Q: The target is the RNase III domain of ribonuclease 3 from Rickettsia felis, and the binder is an antibody Fv. Where do they meet?

Target: FEKLEKLLGYSFKNKELLIEALSHPSLRQHHEYKDDKDYERLEFLGDAVLNLVVTEILFKNFANYNEGNLAKIRSYLVCKETICVVGTKLTLKDYIIMTHGEEVAGGRDNPNNIENATEALIAAIYLDSN

Starting Fv: VH: QVQLQESGPGLVKPSETLSLTCTVSGFSVSRYDNHWVRQAPGKGLEWLGVILSNGRTYYNTPFTSRLTISVDTSKNQFSLKLSSVTAADTAVYYCAREAIRMLDHWGQGTLVTVSS VL: EIVLTQSPDFQSVTPKEKVTITCRASQSVTPILHWYQQKPDQSPKLLIKHAAIRASGIPSRFSGSGSGTDFTLTINSLEAEDAATYYCQQNRKLPLTFGQGTKLEIK

Backbone model:
Amino acid sequence: FEKLEKLLGYSFKNKELLIEALSHPSLRQHHEYKDDKDYERLEFLGDAVLNLVVTEILFKNFANYNEGNLAKIRSYLVCKETICVVGTKLTLKDYIIMTHGEEVAGGRDNPNNIENATEALIAAIYLDSN
Amino acid sequence: QVQLQESGPGLVKPSETLSLTCTVSGFSVSRYDNHWVRQAPGKGLEWLGVILSNGRTYYNTPFTSRLTISVDTSKNQFSLKLSSVTAADTAVYYCAREAIRMLDHWGQGTLVTVSS
Amino acid sequence: EIVLTQSPDFQSVTPKEKVTITCRASQSVTPILHWYQQKPDQSPKLLIKHAAIRASGIPSRFSGSGSGTDFTLTINSLEAEDAATYYCQQNRKLPLTFGQGTKLEIK
């Protein structure tokens, strides 16, 4: 993961958080041993973290904009397409861990999986950095 | 506890079919991808094939014409059949479970000798 | 098919010394490169997962590093019980492949 951490500008103290953020829900079939966490819970948290951070940046840098305009800009910055572009620039599709079945079905190229892993990664950085 | 145990004949005659069964406990055989790996005496590990949780199989290229991997969910077992064996097929055979793209649990292995 | 080449094939090592084993892949296997330890007459045991993370119960003297095509297993202070054969393994792409193995012996 050294190349990915360099692209992020962040080095994980807890590498298990990084693995969890990159673990596709297809792996959930292995939950019998609690070793097989997937990114869905981190994605849930990451959505909130992303919205908060983007809102704060817009509030501070666009003091002349009303709430309606700020909300429109935020919606654009946190939309699925934008998040997927960020995940693609990070080459996340190559790092997502999924079952063989999901891989054969084309999951590695699915933009939804790239977007979800990107949000989960945001949450993982948030938790690891405090 | 997760356990895998290989069973089957330790001696097989040339040209016959090698047949092994892996009995698993502590997990459902149908929920994981399950592998067969072998190791000839004094040699390295050789991957034979996998049966996925969805029932699809993938075999290593040298074995595609001779190898069959199957599952019996009612007995919590998966099996290997290798046809037309020769002395080159003498090895320790391992079954292994895959979780998160890694072979996290292995059977203890069973030696199969191909000899007249 | 992804070929994994380990170096060295064999090493005789004095206890307490640092040991380094390398694994080179014919194409990128990130993030799915693992290390296994196999003691004589035993089945392989998962040692390092995803290049750098110790499996449960593995002593801290074992570490892994690398990405892409070049990977390293390090034993920081060799113990007598570490005499074994070590294999790298990729599952990035089927067929699943192993390195040829590195046998460590204690002087």
């Amino acid at each position: 993961f050294e190349k990915l951490e360099k692209l992020l500008g962040y080095s994980f103290k807890n590498k298990e958080l990084l693995i969890e953020a990159l673990s596709h829900p297809s792996l959930r079939q292995h939950h019998e041993y609690k070793d097989d966490k997937d990114y869905e819970r981190l994605e849930f948290l990451g959505d909130a973290v992303l919205n908060l951070v983007v809102t704060e940046i817009l509030f501070k840098n666009f003091a002349n904009y009303n709430e309606g305009n700020l909300a429109k800009i935020r919606s654009y910055l946190v939309c699925k397409e934008t998040i997927c572009v960020v995940g693609t620039k990070l080459t996340l599709k190559d790092y997502i861990i999924m079952t063989h079945g999901e891989e054969v079905a084309g999951g590695r190229d699915n933009p939804n999986n790239i977007e979800n892993a990107t949000e989960a990664l945001i949450a993982a950085i948030y938790l690891d950095s405090n | 506890q997760v356990q895998l145990q290989e069973s089957g004949p330790g001696l097989v005659k040339p040209s016959e079919t090698l047949s092994l069964t892996c009995t698993v406990s502590g997990f459902s055989v149908s929920r994981y991808d399950n592998h067969w790996v072998r190791q000839a005496p004094g040699k390295g590990l050789e991957w034979l094939g996998v049966i996925l949780s969805n029932g699809r199989t993938y075999y290593n290229t040298p074995f595609t014409s001779r190898l069959t991997i199957s599952v019996d969910t009612s007995k919590n077992q998966f099996s290997l059949k290798l046809s037309s064996v020769t002395a080159a097929d003498t090895a320790v055979y391992y079954c292994a479970r895959e979780a998160i793209r890694m072979l996290d649990h292995w059977g203890q292995g069973t030696l199969v000798t191909v000899s007249s | 098919e992804i070929v994994l080449t380990q170096s060295p094939d064999f090493q005789s090592v004095t206890p307490k010394e640092k040991v380094t084993i390398t694994c080179r892949a014919s194409q990128s296997v990130t993030p799915i490169l693992h290390w296994y330890q196999q003691k004589p007459d035993q089945s392989p045991k998962l040692l390092i997962k995803h290049a750098a993370i110790r499996a449960s119960g593995i002593p801290s003297r074992f570490s892994g590093s690398g990405s892409g095509t070049d990977f390293t297993l390090t034993i920081n202070s060799l113990e007598a019980e570490d005499a074994a054969t070590y294999y790298c393994q990729q599952n990035r792409k089927l067929p699943l492949t192993f390195g040829q193995g590195t046998k460590l012996e204690i002087k």

A: The site spans helices and loops, including a hydrophobic patch around I19 and I97, a polar loop from R28 to K37, and the region around H100. Numbering is sequential along each chain; H: and L: mark the antibody's heavy and light chains, and target residues have no prefix. All structures and binding effects here are computed predictions, not measurements.

Q: In the framework, L:K49 forms a salt bridge with E16. What does L:K49H do?

A: It brings a predicted loss, so the start remains the running best. Histidine only grazes E16, probably because it is shorter and mostly uncharged, though heavy-chain contacts shift too.

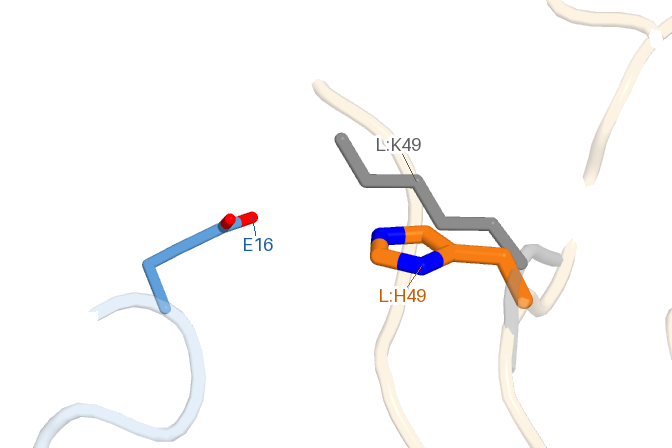
L:K49H beside E16, with the old side chain gray, the new one orange and target residues blue. The close-ups each come from a single predicted structure, whose polar contacts are dashed; a bond that most other predictions lack is treated as absent in the text.

Q: H:A99, in CDR-H3, just brushes H30. How does H:A99T fare?

A: The prediction is about level, and level mutants are not carried forward. Threonine merely brushes D35, apparently trading one marginal contact for another.

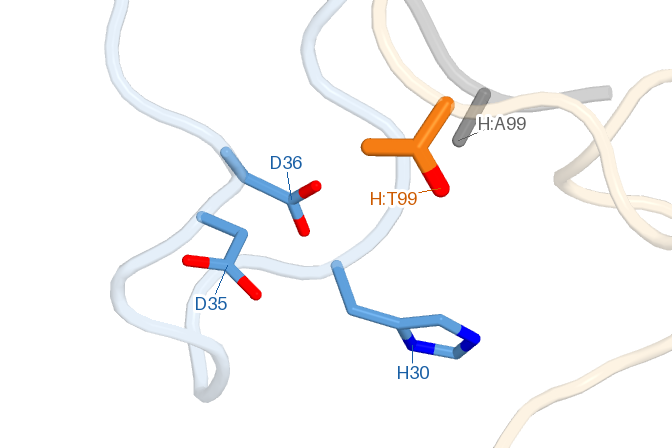
H:A99T with H30, D35 and D36.

Q: What about H:A99S at the same alanine?

A: Again there is no clear predicted change. Serine hydrogen-bonds to H31 and D36 and rests against H31; the contacts do not explain why this earns nothing.

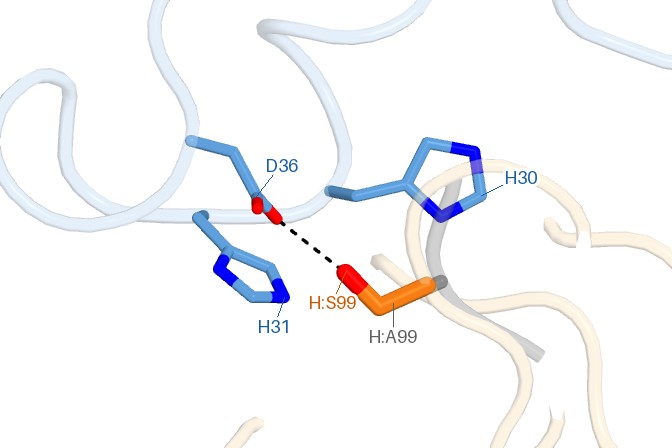
H:A99S with H30, H31 and D36.

Q: In CDR-H1, the backbone of H:G26 hydrogen-bonds to Y33. What follows from H:G26V?

A: Predicted binding holds steady. Valine finds no lasting contact, so the backbone bond seems dispensable, or offset by new contacts nearby.

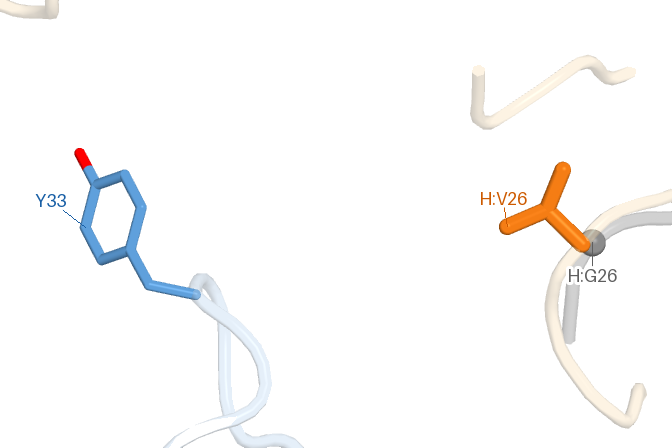
H:G26V with Y33.

Q: L:R92, in CDR-L3, forms a salt bridge with E103 and lies against the similarly charged R108. What happens with L:R92K?

A: Neither a gain nor a loss is predicted. Lysine gives up those contacts and hydrogen-bonds to the D94 backbone. Shedding an attraction and a repulsion together may roughly balance.

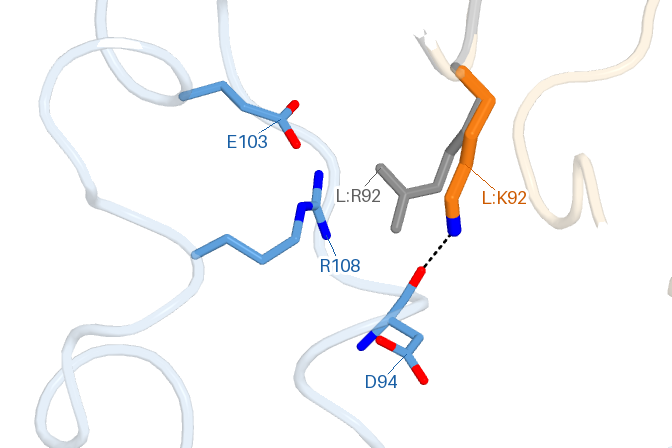
L:R92K with D94, E103 and R108.

Q: H:F27, in CDR-H1, leans on Y33. And H:F27W?

A: This mutant is predicted to match the start. Tryptophan leaves Y33 and hardly reaches E32, suggesting that the original aromatic contact contributes little.

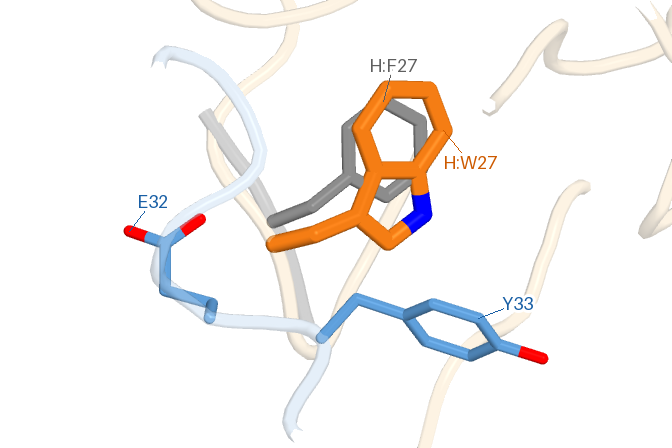
H:F27W with E32 and Y33.

Q: H:I100, in CDR-H3, sits against D36. What does H:I100W give?

A: A slight predicted gain, making this mutant the running best. Tryptophan lies against L27, H30, Y33, D36, K37 and D38 and hydrogen-bonds to the L27 backbone, while its own backbone bonds to H30. The broad ring, with its polar NH, probably fills this loop better than isoleucine. Meanwhile, L:K49 switches its salt bridge from E16 to D36.

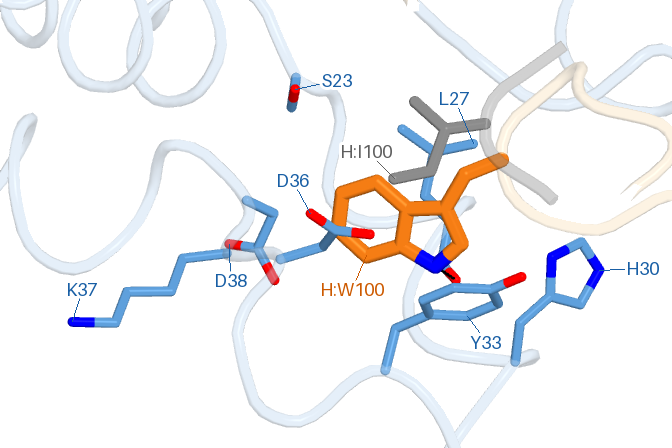
H:I100W with S23, L27, H30, Y33, D36, K37 and D38.

Q: In that design, H:R31 of CDR-H1 hydrogen-bonds to the target's H31 and the Q29 backbone. How does H:R31A compare?

A: It comes out about even in the prediction. Alanine touches H30, and H:Y32 gains hydrogen bonds to the loop's backbone, which may compensate for those lost.

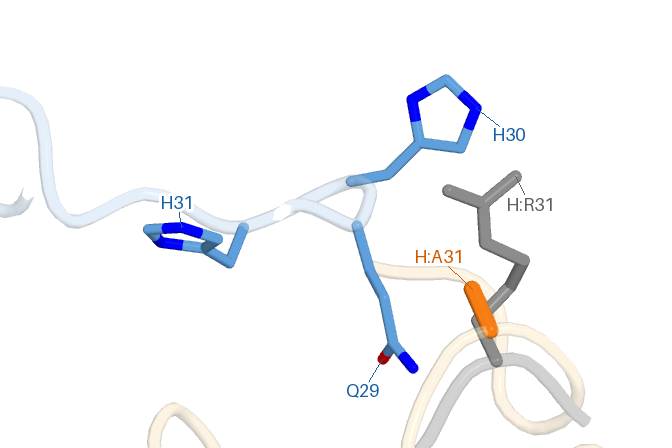
H:R31A with Q29, H30 and H31.

Q: H:E98, in CDR-H3, hydrogen-bonds to H100. What is the effect of H:E98Y?

A: A large predicted loss, so glutamate stays. The mutant cannot be placed reliably on the target, leaving no new contacts to interpret. Possibly the bulky, neutral ring cannot fit where the carboxylate meets the histidine.

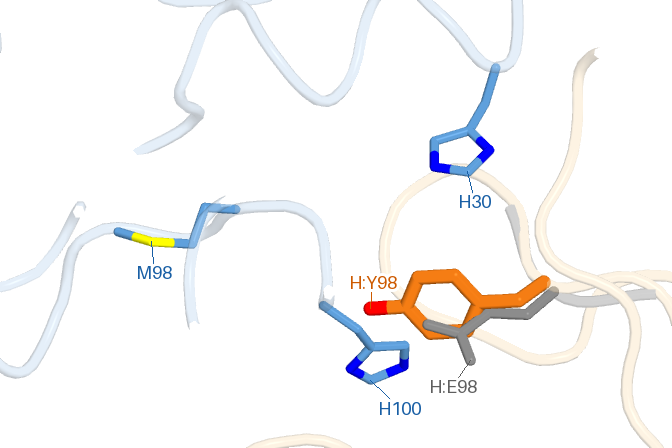
H:E98Y with H30, M98 and H100.

Q: H:S53, in CDR-H2, now only skims Q29. What comes of H:S53N?

A: Predicted binding is essentially unchanged. Asparagine hydrogen-bonds to Q29, but H:W100 loses its Y33 contact and its bond to L27, perhaps cancelling any benefit.

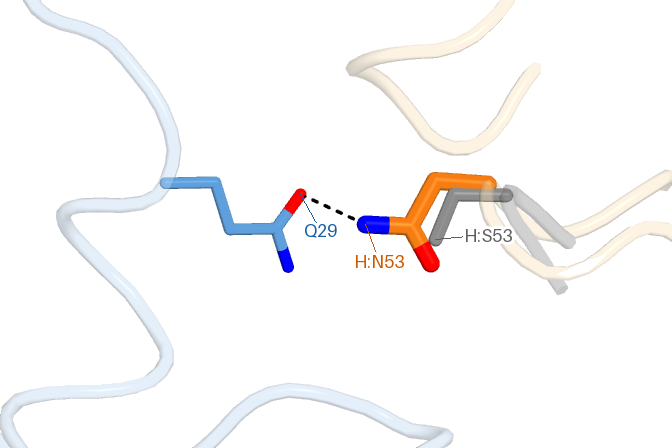
H:S53N with Q29.

Q: L:L94, in CDR-L3, rests on H100. How does L:L94H turn out?

A: The result is a predicted loss, and leucine is retained. Histidine keeps the contact and even adds a hydrogen bond to H100. Burying a polar ring may cost more than that bond repays, and H:W100 also loses some contacts.

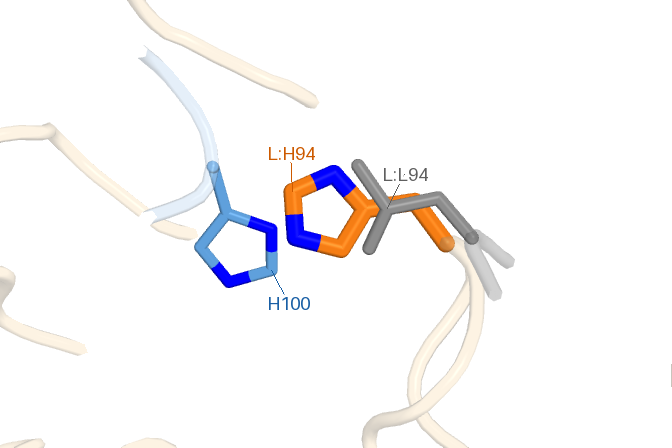
L:L94H with H100.

Q: L:P31, in CDR-L1, touches F1, Y95 and I97. What about L:P31F?

A: A predicted gain follows, and the mutation joins H:I100W in the running best. Phenylalanine keeps those partners and also reaches I19 and L22, while L:T30 settles against D94 and L:I32 against I97. The larger ring likely buries more of the hydrophobic patch.

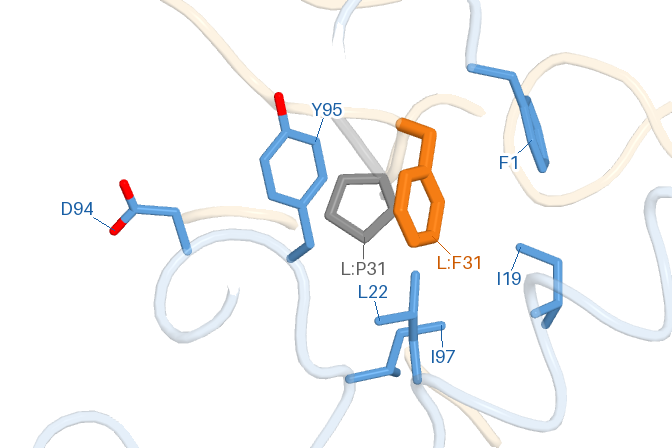
L:P31F with F1, I19, L22, D94, Y95 and I97.

Q: L:R92 still pairs with E103 and lies against R108. What does L:R92K do in this background?

A: It again makes little predicted difference, so arginine stays. Lysine bonds to the D94 backbone and loses E103, this time remaining near R108. That suggests this particular salt bridge is replaceable even when the repulsion persists.

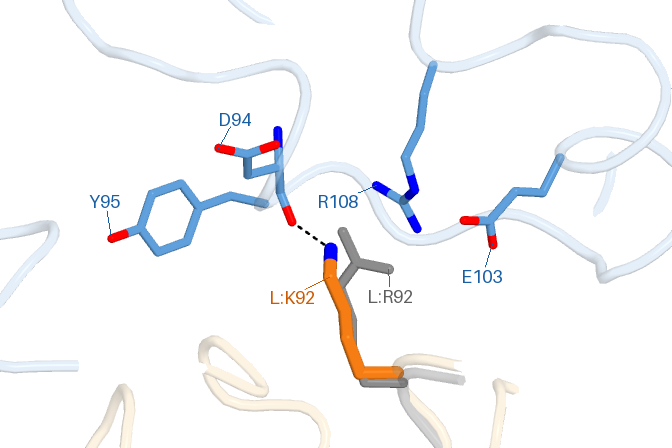
L:R92K with D94, Y95, E103 and R108.

Q: H:R101, in CDR-H3, bonds to the M98 backbone, lies on H100 and forms a salt bridge with E103, close to R108. What happens with H:R101N?

A: The mutant shows a predicted loss and is set aside. Asparagine keeps the M98 bond and touches I97, but no longer engages H100 or E103. The salt bridges of L:R92 and L:K49 disappear as well. Arginine's reach and charge probably outweigh any repulsion from R108.

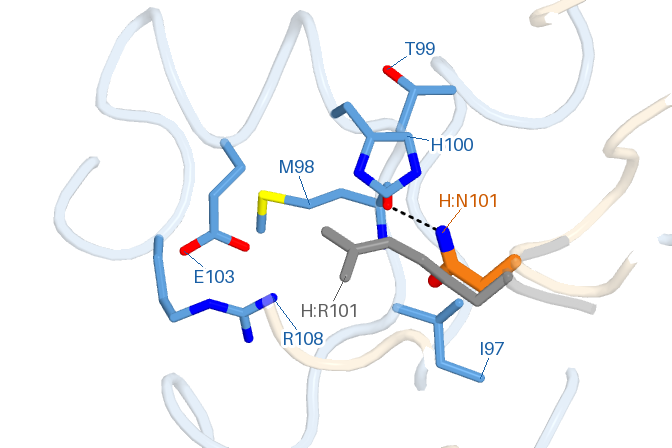
H:R101N with I97, M98, T99, H100, E103 and R108.

Q: H:N54, in CDR-H2, makes glancing contact with G101. And H:N54Y?

A: The prediction scarcely moves. Tyrosine sits more fully against G101, but covering a glycine may offer little.

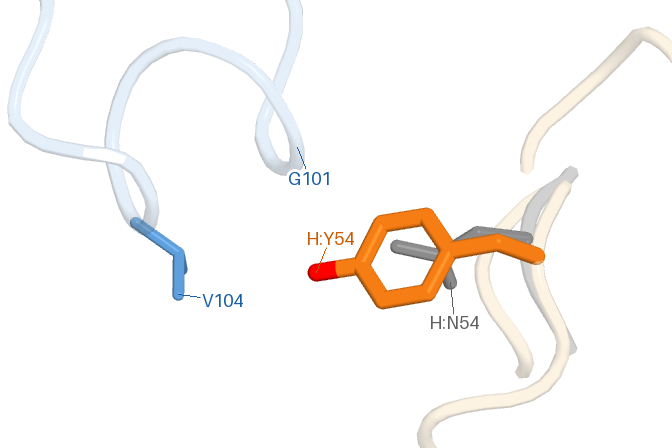
H:N54Y with G101 and V104.

Q: H:A99 now rests against H30. What does H:A99R do?

A: It yields a predicted gain and enters the running best. Arginine forms a salt bridge with D36, while H:W100 adds a hydrogen bond to S23 and contact with R28, letting go of K37. A long, positive side chain plausibly suits this acidic spot. Serine and threonine bring no predicted gain here, though their background is the starting design, so the comparison is imperfect.

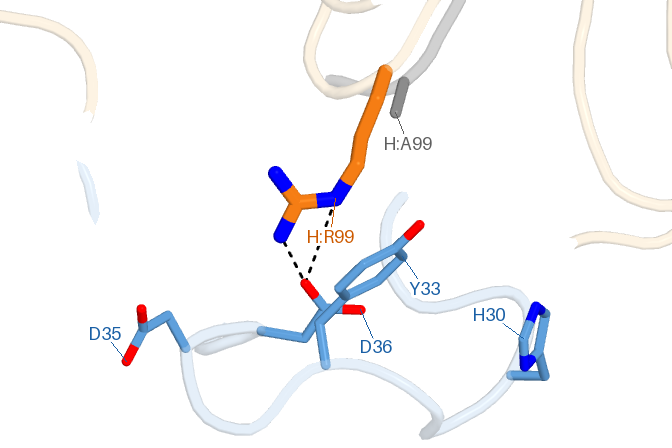
H:A99R with H30, Y33, D35 and D36.

Q: Which design is best overall?

A: The one carrying H:A99R + H:I100W + L:P31F, a large predicted gain over the start with a confidently modelled interface.

Final Fv: VH: QVQLQESGPGLVKPSETLSLTCTVSGFSVSRYDNHWVRQAPGKGLEWLGVILSNGRTYYNTPFTSRLTISVDTSKNQFSLKLSSVTAADTAVYYCARERWRMLDHWGQGTLVTVSS VL: EIVLTQSPDFQSVTPKEKVTITCRASQSVTFILHWYQQKPDQSPKLLIKHAAIRASGIPSRFSGSGSGTDFTLTINSLEAEDAATYYCQQNRKLPLTFGQGTKLEIK

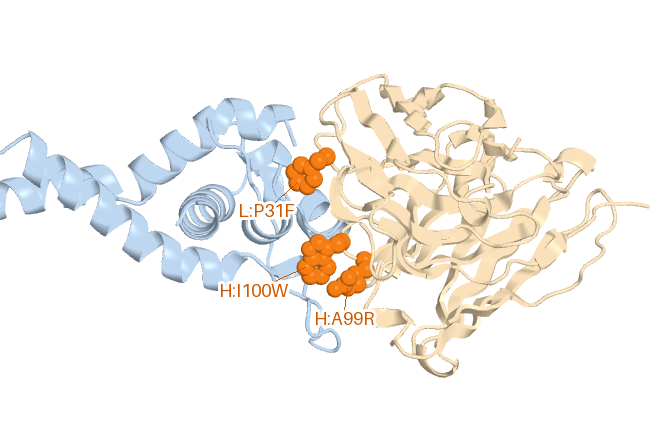
The whole final complex, with the target pale blue, the binder pale orange and side chains that differ from the start as orange spheres.

Q: What does this target want from a binder?

A: The predictions favor a large hydrophobic ring at L:31 for the patch of F1, I19, L22, Y95 and I97. In CDR-H3, they favor tryptophan at H:100 against S23, L27, R28 and D36, and a long positive side chain at H:99 to pair with D36.

Around the target's H100, they favor keeping what is there: glutamate at H:98 for its hydrogen bond, nonpolar leucine at L:94, and arginine at H:101, which also reaches E103. They argue against tyrosine at H:98, a short neutral residue such as asparagine at H:101, and histidine at L:94 or L:49, although L:K49 has no salt bridge in the final model.

The mutations tried in CDR-H1, in CDR-H2 and at L:92 make little predicted difference, and an extra hydrogen bond alone is a poor guide. The predicted gains come with broader packing and a well-placed charge.